# A nanobody on the helical face of an Mrr domain

The surface we are looking at is formed mainly by two helices, one from each end of the target chain, with loops alongside. Its phenylalanines and aliphatic side chains are bordered by charged and polar groups. It belongs to a type IV restriction endonuclease Mrr domain-containing protein.

Here is the target: MTGYEFEHFLKTLFGKMGYRVEHTKLSGDQGADLIISKLGEKIVVQAKRQSAKINNKAIQQAVAAVKHYGADRGMVVTNSQFTRSAVELANSNNIELLNRSELQKLIGKYF

And here is our starting nanobody: QVQLVESGGGLVQPGGSLRLSCVASGFIGNDIVVNWFRQAPGKEREFVAGVLPFLDLTYYADSVKGRFTVSRDDAKNTVYLQMNSLKPEDTGVYYCKRHPLSDDSVLWGQGTQVTVSS

Every structure and outcome we discuss is computed, not measured. Residues are numbered sequentially along each chain, without an antibody scheme.

In the nanobody's CDR2 loop, Phe54 and Leu55 cover target Phe6 and Phe9, while residues 56 to 59 follow the target helix from Arg100 to Gly108. CDR1 and CDR3 meet at the target's terminal Phe111. A script makes each candidate from the running best. Replacements are always in the nanobody, and the residues they touch are the target's.

## Around the target's phenylalanines

We begin with L55E/L101T. Leu55 rests against target Phe6, Phe9 and Arg49, with a backbone hydrogen bond to Asn79, and Leu101 touches Phe9 and Phe111. The candidate ranks lower than the start and has no reliable pose. Polar side chains probably cover these rings less well than leucines do.

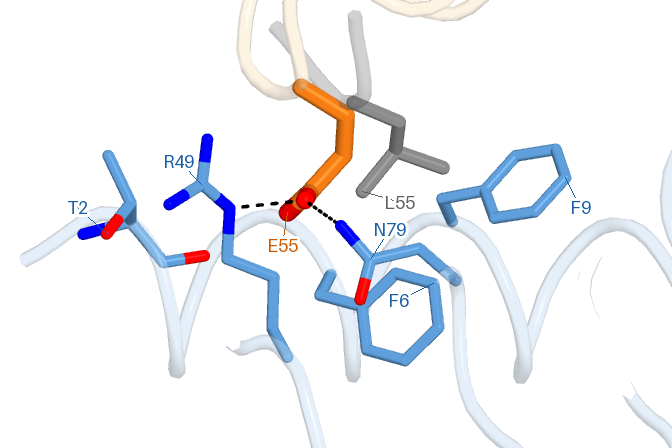
L55E near target Phe6, Phe9 and Arg49, with the old side chain gray, the new one orange and target residues blue. In every panel, a dashed line is a polar contact in that particular model; the text follows the consensus of the predictions, so the two can differ.

Next is N35Y/H99E. Asn35 hydrogen-bonds to the backbone of target Phe111, while His99 touches that residue and hydrogen-bonds to Lys16. The pair is predicted to destabilize the complex. Its placement is uncertain, but losing the original hydrogen bonds may outweigh any attraction between glutamate and lysine.

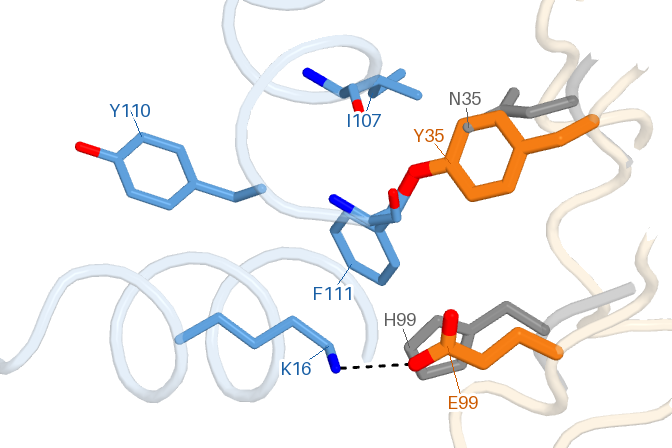
N35Y/H99E with target Lys16, Ile107, Tyr110 and Phe111.

L55V/K97L shortens the leucine on target Phe6 and Phe9 and removes a lysine that hydrogen-bonds to the Phe111 backbone. It scores below the start. No dependable pose emerges; valine's shorter reach or the missing amine could be responsible.

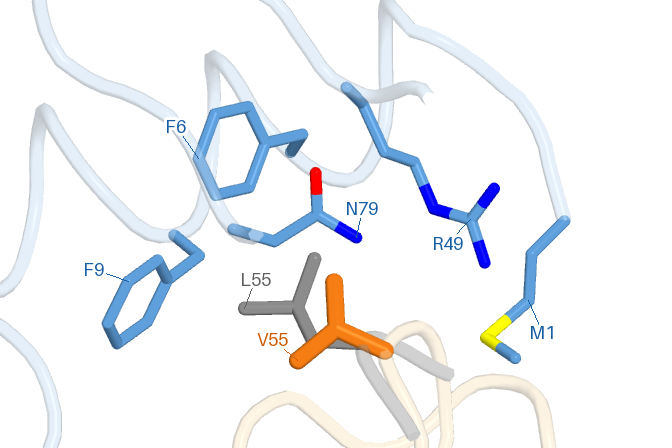
L55V beside target Phe6, Phe9, Arg49 and Asn79.

Now consider D31L/V33I, in CDR1. Asp31 has no lasting contact, and Val33 touches target Phe111. Predicted affinity increases greatly, and this becomes the running best. Leu31 lies against target Glu5, and Ile33 reaches Ile107 as well as Phe111. Removing a negative charge near a glutamate may help, as may the added hydrophobic bulk, but we cannot separate the two.

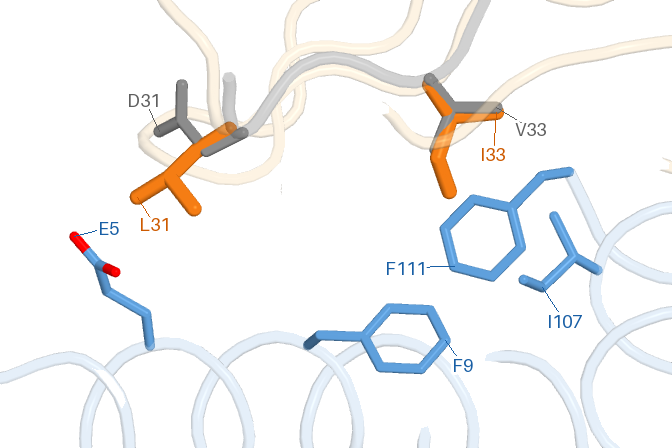
D31L/V33I with target Glu5, Phe9, Ile107 and Phe111.

On that background comes K97L/L101V. Lys97 now only grazes target Phe111, and Leu101 sits on Phe9. The candidate ranks far lower and cannot be placed reliably. Both candidates containing K97L fall behind, so the lysine may matter more than its light contact suggests, although each also shortens a leucine.

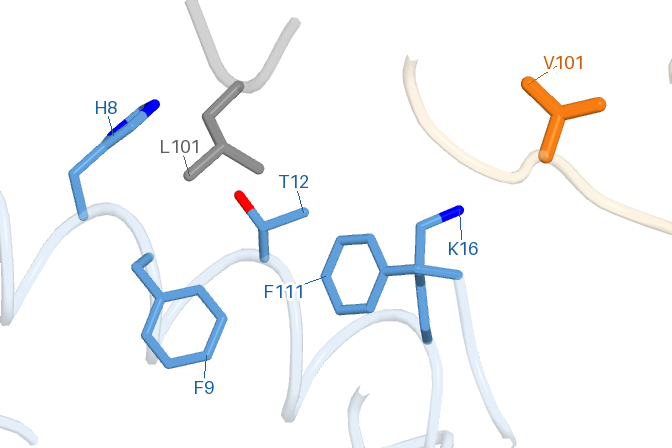
L101V, laid onto the earlier design's pose, near target His8, Phe9, Thr12 and Phe111.

## The Glu5 edge and the Arg100 side

L31D/F54I restores aspartate where leucine touches target Glu5, and removes a ring that contacts Thr2, Glu5, Phe6 and Arg49. It is inferior by the score. Asp31 has no steady partner, while Ile54 touches Met1 and Glu5 and lacks the backbone hydrogen bond to Arg49. Reduced packing at either position could explain this.

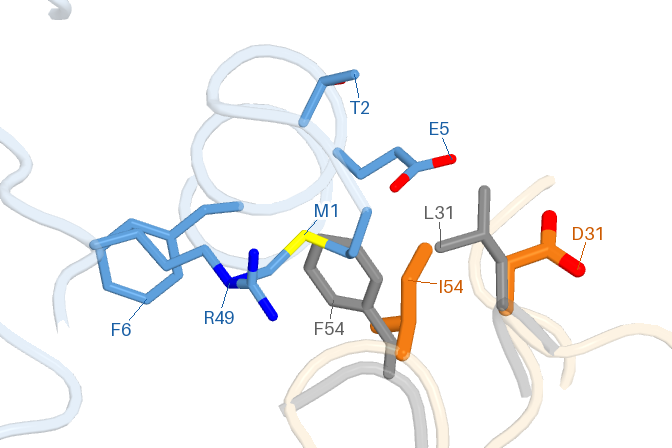
L31D/F54I with target Met1, Glu5, Phe6 and Arg49.

N30S changes an asparagine that makes no persistent contact with the target. Predicted affinity decreases. Serine makes none either, so the contacts leave this result unexplained.

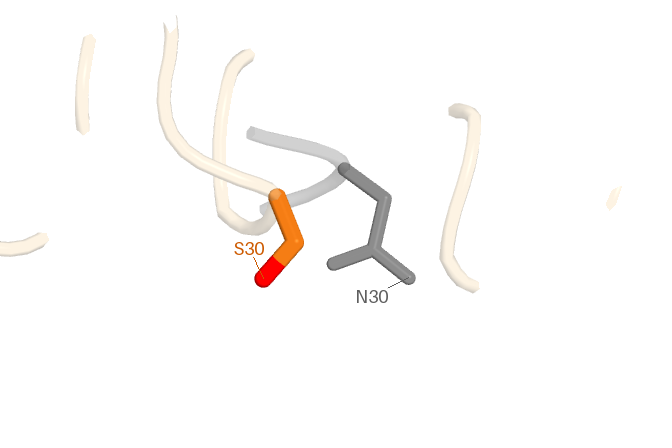
N30S, with no target residue close enough to draw.

L55D/L57M alters the leucine on target Phe6, Phe9 and Arg49, along with the leucine on Arg100. It scores far below the running best. Asp55 forms a salt bridge with Arg49 but leaves both rings, and Met57 touches Asn79, Arg100 and Leu103. Among other shifts, nanobody Phe54 loses its backbone hydrogen bond to Arg49. The new charge pair probably cannot repay the lost hydrophobic packing.

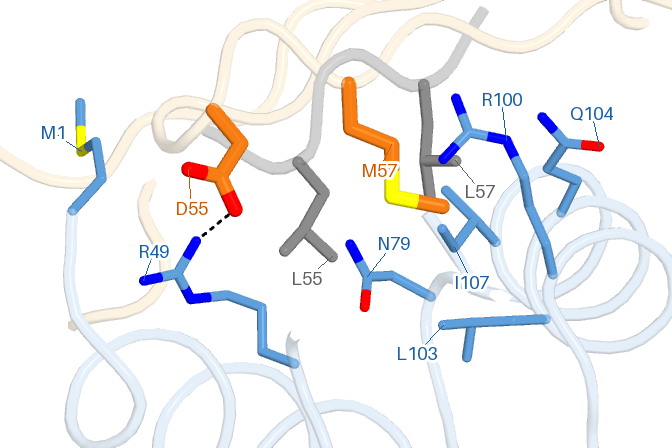
L55D/L57M with target Arg49, Asn79, Arg100 and Leu103.

What about L57M alone, replacing just the leucine on target Arg100? It is predicted to stabilize the complex and joins the running best. Met57 contacts Asn79, Arg100 and Gln104, suggesting that a longer, flexible chain fits well along these polar side chains. This also points to Asp55 as the previous candidate's liability.

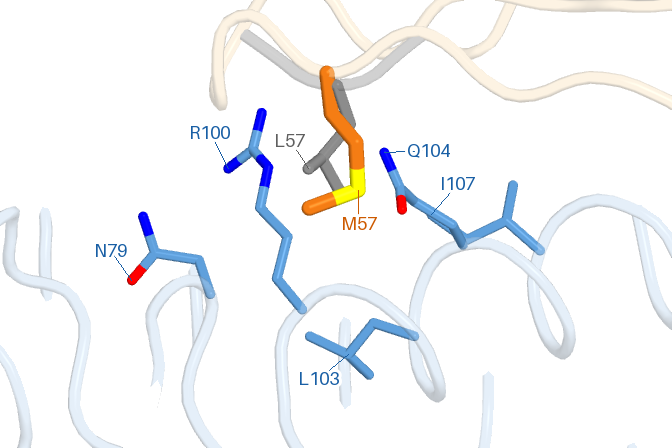
L57M among target Asn79, Arg100 and Gln104.

## The flanks at Lys16 and Gln104

In F54M/H99F, the old phenylalanine touches target Glu5, Phe6 and Arg49, and the histidine touches Lys16 and Phe111. The candidate ranks about level, so the running best stays. Met54 lies on Glu5 and Phe9 and keeps the backbone bond to Arg49, while Phe99 adds Thr12. Nanobody Leu101 loses a backbone hydrogen bond to Thr12, and nanobody Asp104 loses its salt bridge to Lys16. Gains and losses may cancel.

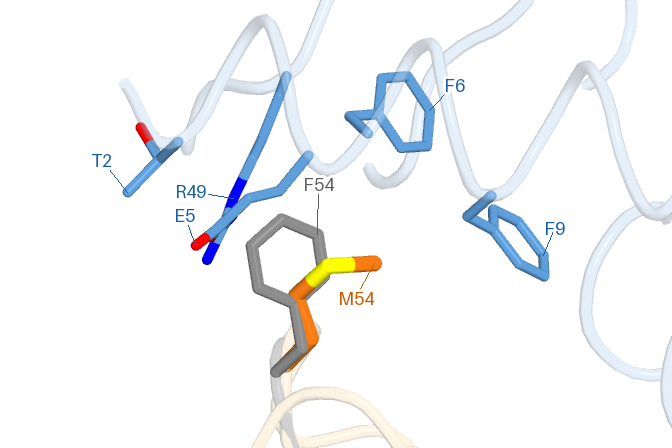
F54M beside target Glu5, Phe6, Phe9 and Arg49.

N30S returns, now alongside Met57, with Asn30 still lacking a steady partner. It ranks lower. Ser30 gains no contact, and those same bonds to target Thr12 and Lys16 disappear, perhaps through an indirect effect on loop shape.

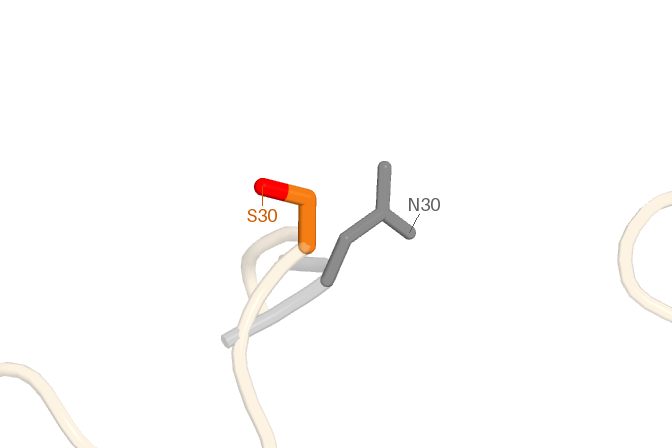
N30S, with no target residue within drawing distance.

Y59F/H99I removes the hydroxyl from a tyrosine lying on target Gln104, Ile107 and Gly108, and replaces the histidine on Lys16 and Phe111. Predicted affinity decreases sharply. Phe59 loses Gly108, and Ile99 keeps only Phe111. Nanobody Phe54 also leaves Phe6, and the salt bridge to Lys16 goes. Packing seems to thin across the interface, though neither replacement can be singled out.

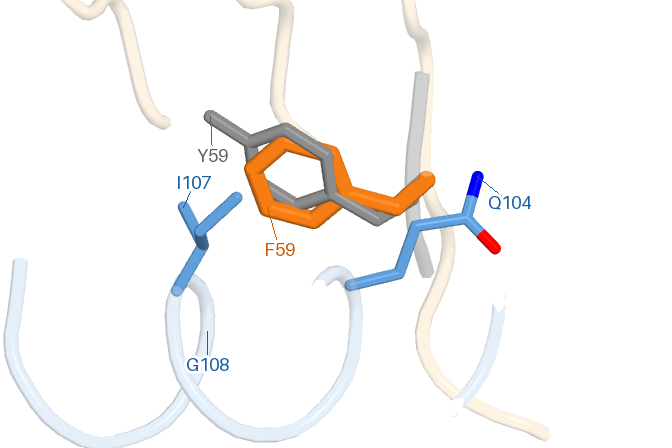
Y59F with target Gln104, Ile107 and Gly108.

F54M/D104N again replaces the ring on target Glu5, Phe6 and Arg49, and neutralizes the aspartate that forms a salt bridge with Lys16. Predicted affinity is essentially unchanged, and we keep the running best. Met54 touches Met1, Glu5 and Phe9 without the backbone bond to Arg49, while Asn104 only brushes Thr12. This suggests that methionine is tolerated at 54 and that the salt bridge is dispensable.

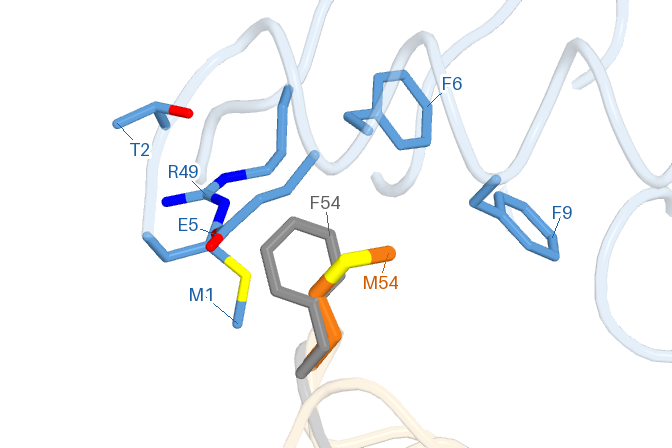
F54M near target Met1, Glu5, Phe6, Phe9 and Arg49.

L31A/Y59L shrinks both the leucine on target Glu5 and the tyrosine on Gln104, Ile107 and Gly108. It is far inferior by the score. There is no trustworthy pose to inspect, but smaller side chains plausibly leave both helices less well covered.

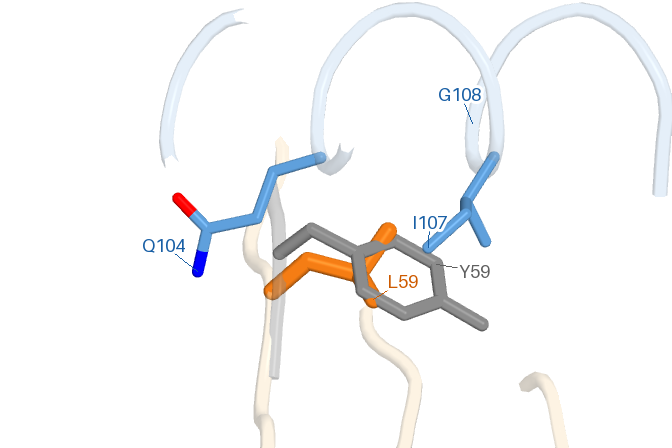
Y59L near target Gln104, Ile107 and Gly108.

## The surface spanning Phe9, Thr12 and Phe111

Take I33M/H99F. Ile33 contacts target Ile107 and Phe111, and His99 contacts Lys16 and Phe111. This candidate ranks far lower, with its position unresolved. Since Phe99 is tolerated alongside Met54, suspicion falls on methionine at 33, which may fit less snugly than branched isoleucine.

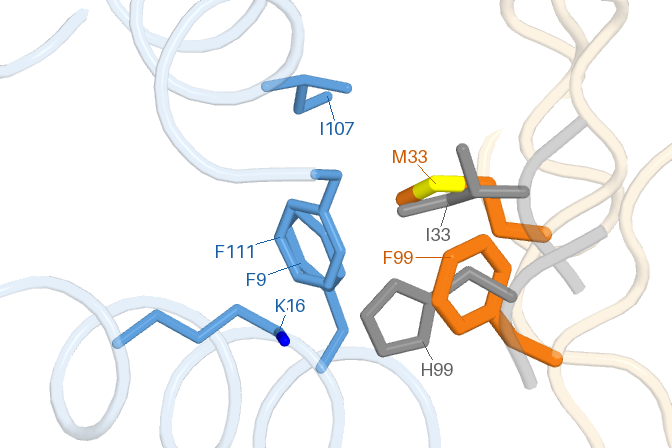
I33M/H99F with target Phe9, Lys16, Ile107 and Phe111.

L31Y/I33N puts a ring in place of the leucine on target Glu5, and an amide in place of the isoleucine on Ile107 and Phe111. It is predicted to destabilize the complex severely, and yields no convincing pose. Burying an amide against hydrophobic partners is likely costly, though tyrosine's bulk may contribute.

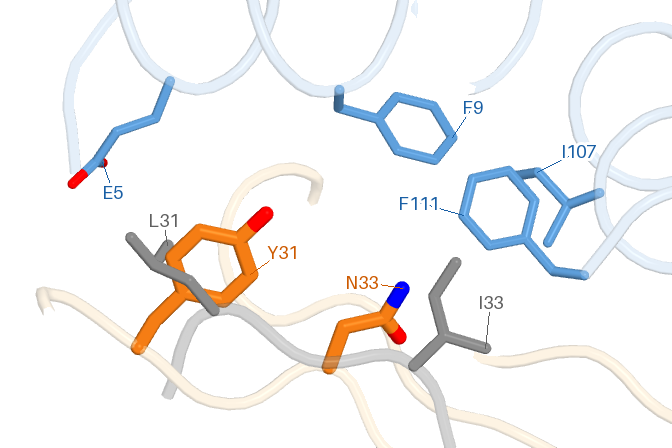
L31Y/I33N with target Glu5, Phe9, Ile107 and Phe111.

What about L55F/L101M? Leu55 sits among target Phe6, Phe9, Arg49 and Asn79, and Leu101 touches Phe9, with a backbone hydrogen bond to Thr12. The pair scores far below the running best, and its pose is uncertain. Both new residues are hydrophobic, so shape probably matters too; a ring at 55 might simply be too large.

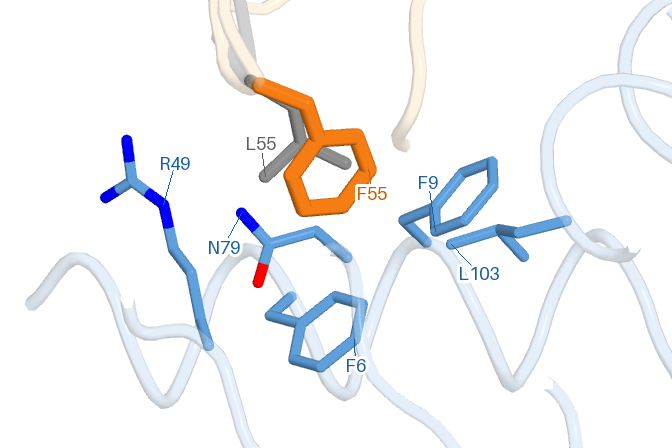
L55F among target Phe6, Phe9, Arg49, Asn79 and Leu103.

H99F/P100D replaces the histidine on target Lys16 and Phe111, together with a neighboring proline that has no lasting contact. It is superior by the score and becomes the running best. Phe99 keeps both partners and adds Thr12. Nanobody Leu101 trades its backbone bond to Thr12 for packing against it, and the salt bridge to Lys16 is lost. Broader hydrophobic coverage may help, but Phe99 makes the same contacts alongside Met54 with no net gain. Asp100 has no steady partner and might act by freeing the loop from proline's constraint, so the credit stays with the pair.

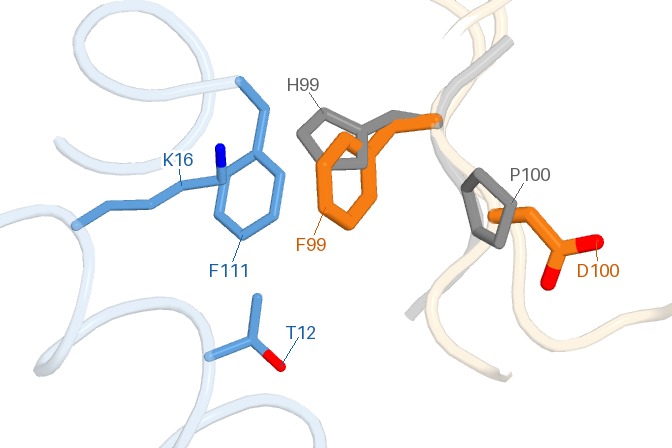
H99F/P100D with target Thr12, Lys16 and Phe111.

## The whole interface

The best design overall carries D31L/V33I/L57M/H99F/P100D. It ranks far higher than the start, and its interface is predicted with confidence.

Here is its sequence: QVQLVESGGGLVQPGGSLRLSCVASGFIGNLIIVNWFRQAPGKEREFVAGVLPFLDMTYYADSVKGRFTVSRDDAKNTVYLQMNSLKPEDTGVYYCKRFDLSDDSVLWGQGTQVTVSS

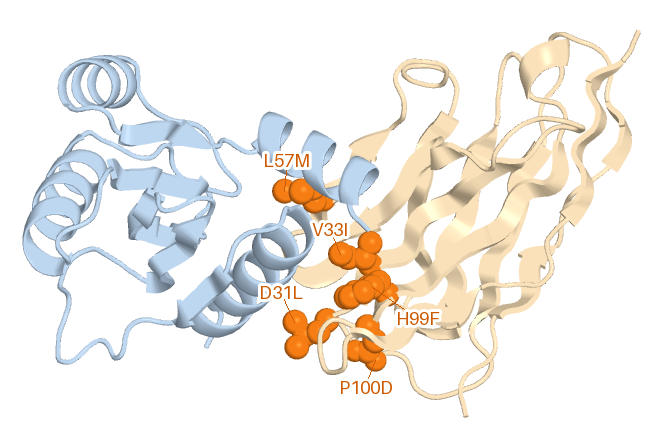
The whole final complex, with the target pale blue, the nanobody pale orange and the side chains that differ from the start as orange spheres.

So what does this target want? The predictions favor closely fitted hydrophobic side chains over its Phe6, Phe9, Ile107 and Phe111. On the nanobody, that means leucines at 55 and 101, isoleucine at 33, and phenylalanine at 54, where methionine also seems tolerated. Around that center they favor Leu31 beside target Glu5, Met57 along target Arg100, Tyr59 over target Gln104 to Gly108, and Phe99 together with Asp100 in CDR3. Hydrogen bonds from Asn35 and the CDR2 backbone complete the modelled interface.

The predictions argue against acidic residues at 55, even with a salt bridge on offer, and against polar or differently shaped side chains at 33, 55 and 101. They also favor keeping Asn30 and Lys97, whose contacts say little about their role. Most replacements come in pairs, so the clearest single-position preferences are for methionine over leucine at 57 and asparagine over serine at 30.